Client: Which surface of the target does this binder cover?

Consultant: A mostly helical patch, with an adjoining loop and strand, on a Providencia protein of the Mor transcription activator family. All structures and binding outcomes here come from computation, not measurement.

Client: The target sequence is: MEQAQNTANRNAIDKLPPIVHELIDVIGMRETESLIEVCGGLSVKIPMESYHNNPRLSAIEGCIGYEAMEKLMFYFGGDIIYIPRNSMALKSLRNERFLSDFMALINEGLSMRMAYIKLCPVYGHSDRWAQNLIEKNRHRLNLPTKAAKQSKVKQVALA

The starting minibinder, 64 residues long, is: SREERRRELQEDIESAARKIRDYFRLIRGEKAESGDTPTSRAYEANLEAVEARLRELKRQLAAV

This is the structural model for those sequences.
Amino acid sequence: MEQAQNTANRNAIDKLPPIVHELIDVIGMRETESLIEVCGGLSVKIPMESYHNNPRLSAIEGCIGYEAMEKLMFYFGGDIIYIPRNSMALKSLRNERFLSDFMALINEGLSMRMAYIKLCPVYGHSDRWAQNLIEKNRHRLNLPTKAAKQSKVKQVALA
Amino acid sequence: SREERRRELQEDIESAARKIRDYFRLIRGEKAESGDTPTSRAYEANLEAVEARLRELKRQLAAV
Repeated sequence: MEQAQNTANRNAIDKLPPIVHELIDVIGMRETESLIEVCGGLSVKIPMESYHNNPRLSAIEGCIGYEAMEKLMFYFGGDIIYIPRNSMALKSLRNERFLSDFMALINEGLSMRMAYIKLCPVYGHSDRWAQNLIEKNRHRLNLPTKAAKQSKVKQVALA
Repeated sequence: SREERRRELQEDIESAARKIRDYFRLIRGEKAESGDTPTSRAYEANLEAVEARLRELKRQLAAV
């Protein structure tokens, strides 16, 4: 049953180490997936200050980007953090976060196309990937129909 | 001493960084349960204050 699969996905997501959620909060979903792919299973000392001539940290910056590396140093500086190994639970979390963000934009009044344009670059995925994900999950999403789009006034009145 | 002052600042920085991560968790939990509430907004204000303090601590460490 689809409800049993959704429950199993939620349970797997709940077992993700807290550091995964902290990393996502700080550097973003795409950047955390990249970090896990490069450094999964390793402990990494995050510098408190700038770094120079450190090939490992340079490789990390290359995969997550300069801005994300600056955030990592700002929020985790001085810590040794363990980067969890990649898992199917991480994919499930990414999908659930995408669906949640997508529906928030739709409820704000954006078209599906505009929601894809805004979200797909942030997640590092194509709009075809996003379309497939939405269609797989349409049964549990409250997507507006043509008639529902005409009733935007009802949403404002309910606030 | 300068070495002692650096150690004290590094400890304060690490403590502030942990508080920031705690506020991320609190905000995430409140928004998931209740959405945008006075409580989540209070957490966000406190987060901003700790971020400002962390910036100042890092500035002081650089000056040692």

What would you expect from E51R, in the binder's second helix?

Consultant: The start, our working design, cannot be placed reliably on the target, so none of its residues has known contacts. Expect weaker binding, likely. This charge-reversed candidate is also unplaced, leaving the cause unclear.

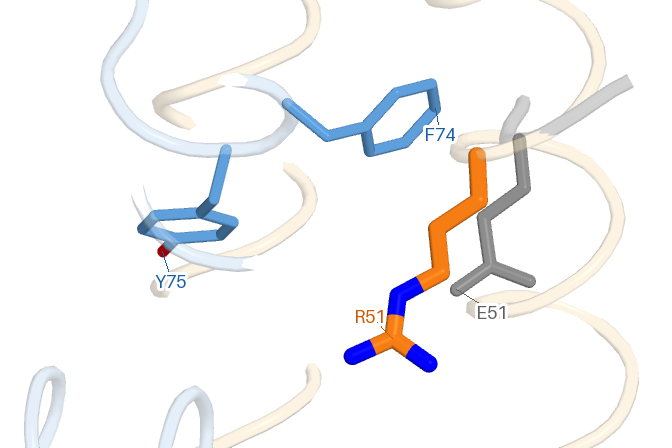
E51R is shown near target F74 and Y75, with the old side chain gray, the new one orange and target residues blue. Throughout, dashed lines are the polar contacts of just the one model drawn; a bond that most other predictions lack is treated as absent in the text.

Client: Is R28M, in the first helix, predicted to improve on the working design?

Consultant: No, a step backward. Methionine removes a positive charge, but without a dependable pose, no lost contact can be identified.

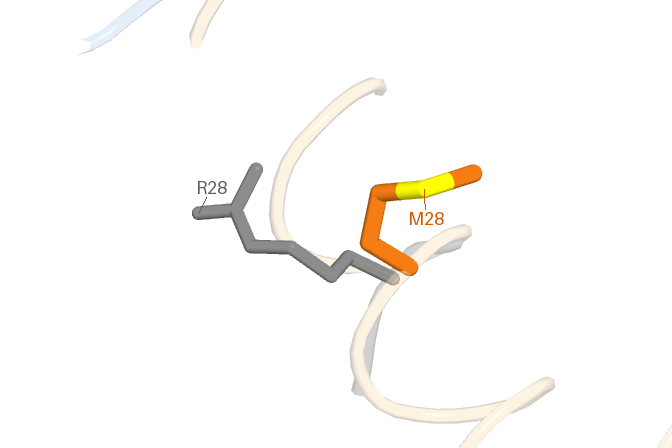
R28M is shown with the old binder laid onto the new pose and no target residue close enough to draw.

Client: Does F24R, also in the first helix, weaken binding?

Consultant: Yes, it is predicted to. An aromatic ring gives way to a charge, and the binder's position remains uncertain.

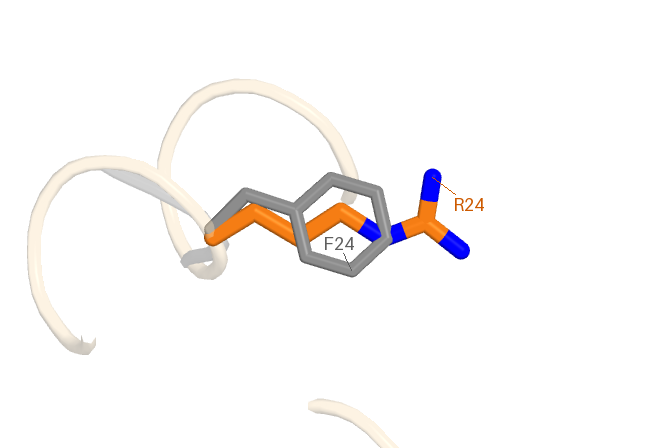
F24R is shown with the old binder overlaid on the new pose, without nearby target residues.

Client: Say whether E14D, shortening a first-helix acid, hurts or helps.

Consultant: Neither, by prediction. The aspartate makes no consistent contact with the target, and the change is not kept.

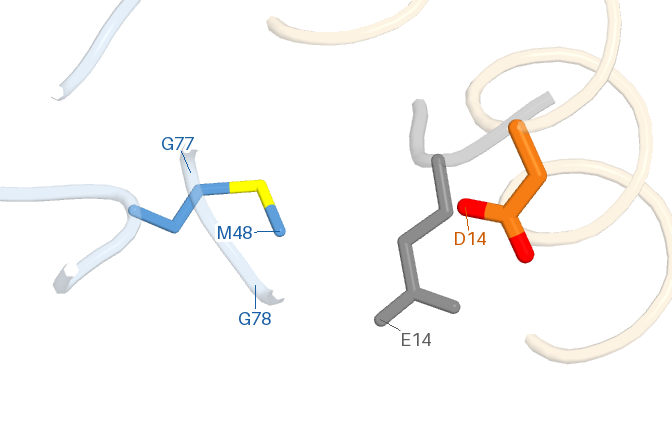
E14D is shown with target M48, G77 and G78.

Client: What would you expect from R21N, in the first helix?

Consultant: Probably weaker binding. Asparagine lacks arginine's reach and charge, though there is no trustworthy pose to show which matters.

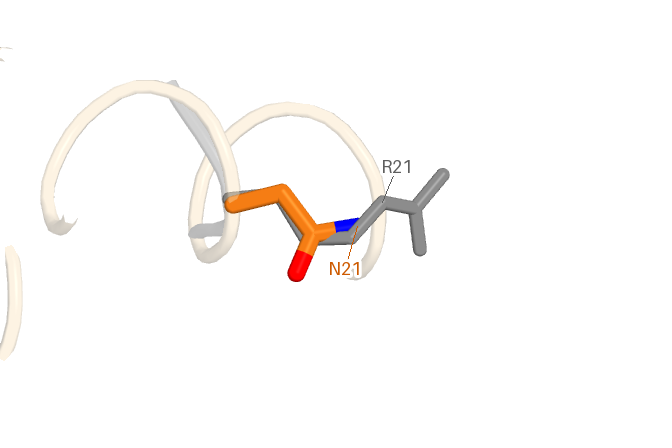
R21N is shown with the old binder superposed on the new pose and no target residue in range.

Client: Is a hydrophobic residue there, R21V, an improvement?

Consultant: No, another predicted step backward, again without a settled placement. Polar and hydrophobic replacements both lose, suggesting that arginine itself is useful.

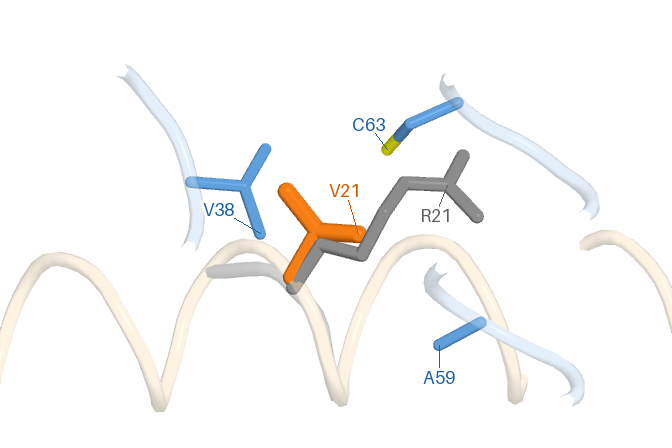
R21V is shown with target V38, A59 and C63, the old binder laid onto the new pose.

Client: Does A17P, within the first helix, weaken binding?

Consultant: No, predicted binding looks unaffected. The proline rests against target Y75, perhaps offsetting its usual strain on a helix. The start remains the working design.

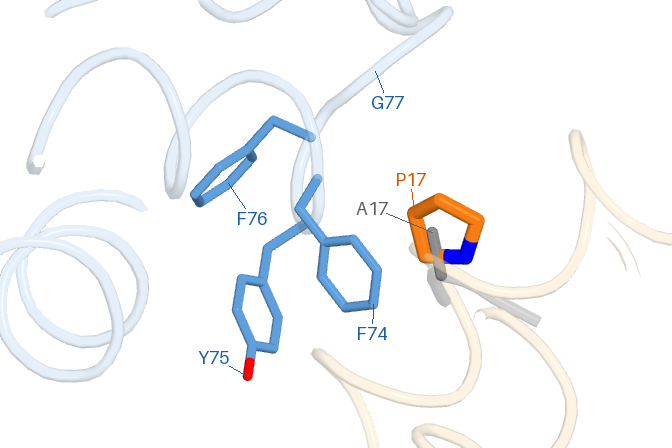
A17P is shown with target F74, Y75, F76 and G77.

Client: Say whether A17G with F24L, both in the first helix, hurts or helps.

Consultant: The pair helps in the prediction, and this candidate becomes the working design. Binder G17 just grazes target Y75, while binder L24 lies against target D25. Smaller residues may let the helix settle closer, but neither change can be credited alone.

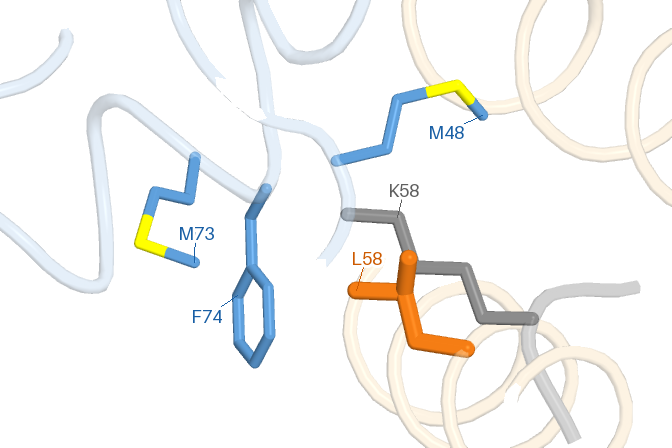
K58L, a separate change, is shown with target M48, M73 and F74.

Client: Separately, how does K58L alone, in the second helix, compare with the start?

Consultant: It is predicted to hurt and is not kept. Its placement is uncertain, so contacts offer no explanation. The working design carries just A17G and F24L.

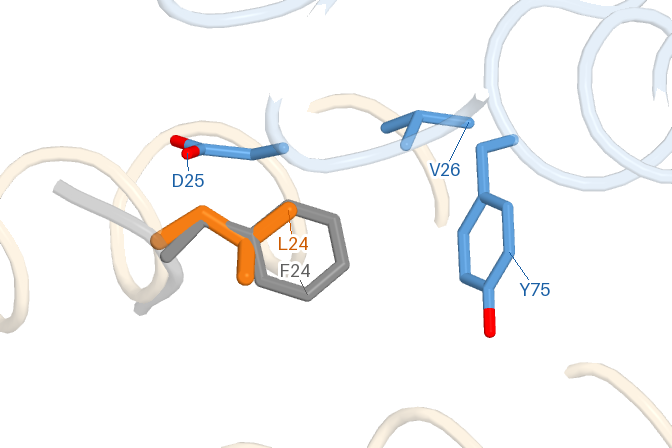
F24L is shown with target D25, V26 and Y75.

Client: Binder K58 now hydrogen-bonds to the backbone of target M48 and leans on target F74. Is K58S an improvement?

Consultant: No, a large predicted step backward, and the pose becomes unreliable. Serine is probably too short to reach that backbone or cover the ring.

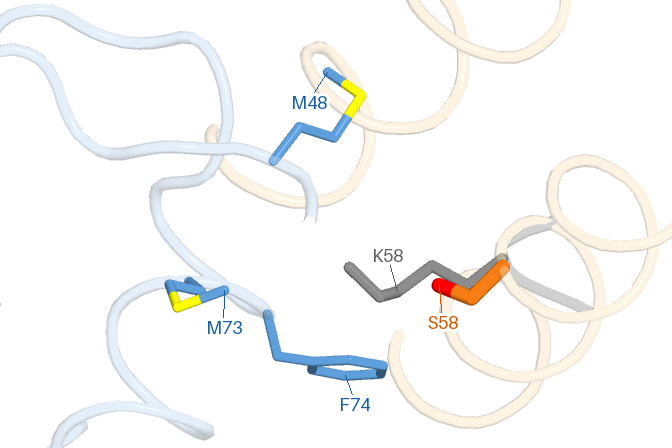
K58S is shown with target M48, M73 and F74, the variant laid onto the earlier pose.

Client: In the first helix, Q10 touches target M48 and L24 touches target D25. Does Q10V with L24H weaken binding?

Consultant: Yes, sharply, in the prediction, and no clear placement survives. Valine is shorter and less suited to helices, while histidine is more polar than leucine. Either could be responsible.

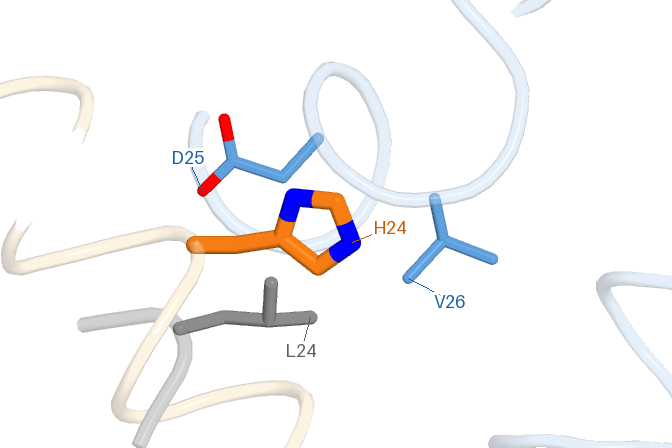
L24H is shown with target D25 and V26.

Client: Say whether K58Y hurts or helps, given that lysine's contacts with target M48 and F74.

Consultant: It hurts predicted binding greatly, leaving the pose in doubt. Leucine, serine and tyrosine all lose here, which suggests a need for lysine's slender chain tipped with a charged hydrogen-bond donor.

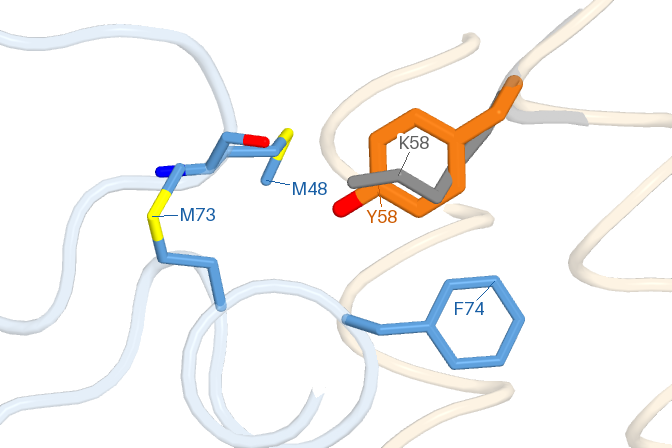
K58Y is shown with target M48, M73 and F74, the variant overlaid on the earlier pose.

Client: First-helix D12 has no lasting target contact, while L24 meets target D25. What would you expect from D12E with L24R?

Consultant: Expect much weaker binding, with no dependable pose. Arginine at 24 also loses on its own in the starting design, so it is the likelier cause, despite the nearby target acid.

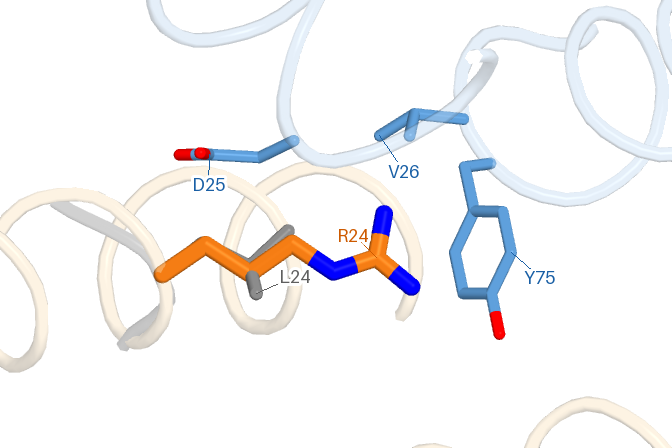
L24R is shown with target D25, V26 and Y75, the variant superposed on the earlier pose.

Client: Binder E14 sits against target M48 and G78. Is E14R predicted to be an improvement?

Consultant: Yes, an improvement, and it joins the working design. Arginine keeps both contacts, and binder R21 gains a salt bridge to target E22. A positive charge may suit the neighborhood of target D79 better than glutamate or aspartate does.

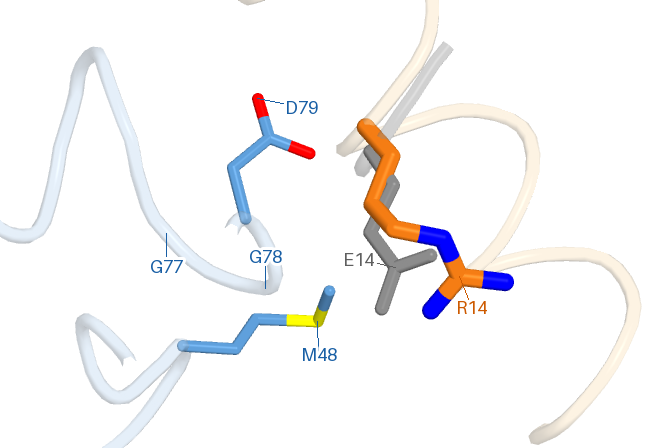
E14R is shown with target M48, G77, G78 and D79.

Client: First-helix I20 presses on target Y75. Does I20A weaken binding?

Consultant: No, it greatly strengthens predicted binding and is carried forward. Alanine still touches Y75, and now binder R21 and L24 pack there too. Binder E51 gains target F74, although binder R14 loses target M48. Trimming the side chain probably lets its neighbors close around the aromatic rings.

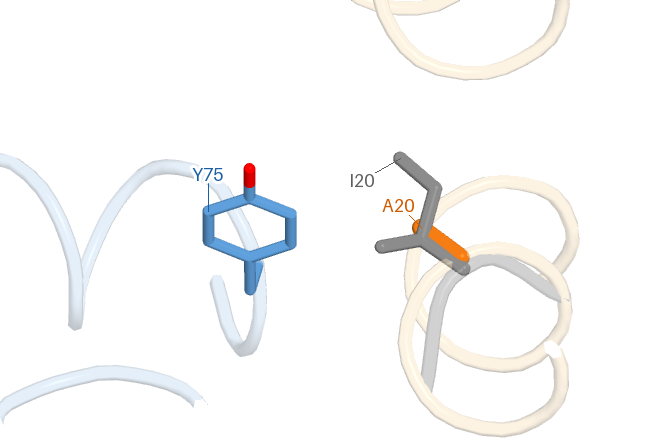
I20A is shown with target Y75.

Client: Binder L24 contacts target D25 and Y75. Binder E51 lies against target F74 and Y75, hydrogen-bonding to the latter. Say whether L24F with E51I hurts or helps.

Consultant: Neither, as modelled, so the working design stays. Phenylalanine keeps leucine's contacts and adds target V26, while isoleucine touches both rings but loses the hydrogen bond. A gain and a loss may cancel, or both changes may be neutral.

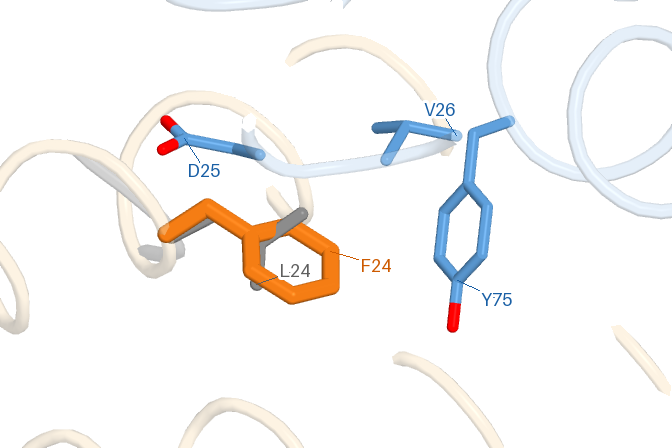
L24F is shown with target D25, V26 and Y75.

Client: Which candidate is best overall?

Consultant: The one carrying E14R, A17G, I20A and F24L. It has a confidently modelled interface and is predicted to bind far better than the start.

Its sequence is: SREERRRELQEDIRSAGRKARDYLRLIRGEKAESGDTPTSRAYEANLEAVEARLRELKRQLAAV

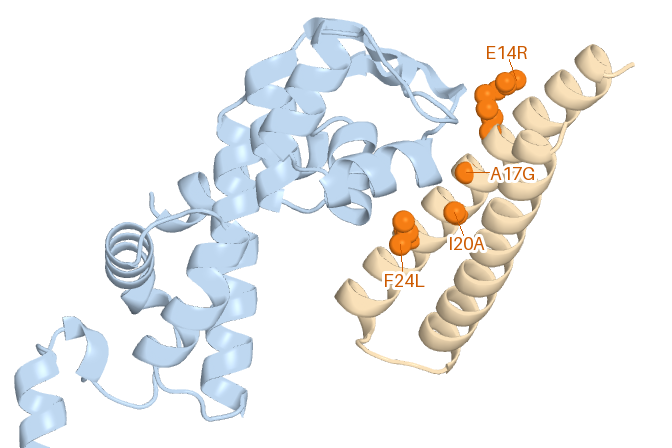
The final complex is shown with the target pale blue, the binder pale orange and side chains that differ from the start as orange spheres.

Client: What does this target want from a binder?

Consultant: The predictions favor a close fit around target F74 and Y75. On the binder's first helix, that means alanine at 20 and a hydrophobic residue at 24, with glycine at 17 supported only alongside leucine at 24. From the second helix, E51, L54, R55 and K58 surround target F74, and E51 hydrogen-bonds to target Y75.

They also favor arginines facing the target's acids. Binder R6 pairs with target E49, R18 with D79, R21 with E22 and D79, and R28 with D25, while binder R14 rests on target G78. Target M48 is covered by binder Q10, I13 and L61, with its backbone held by binder K58.

The predictions argue against replacing binder K58, R21 or R28, putting arginine at 24 or 51, or crowding target Y75 with isoleucine at 20.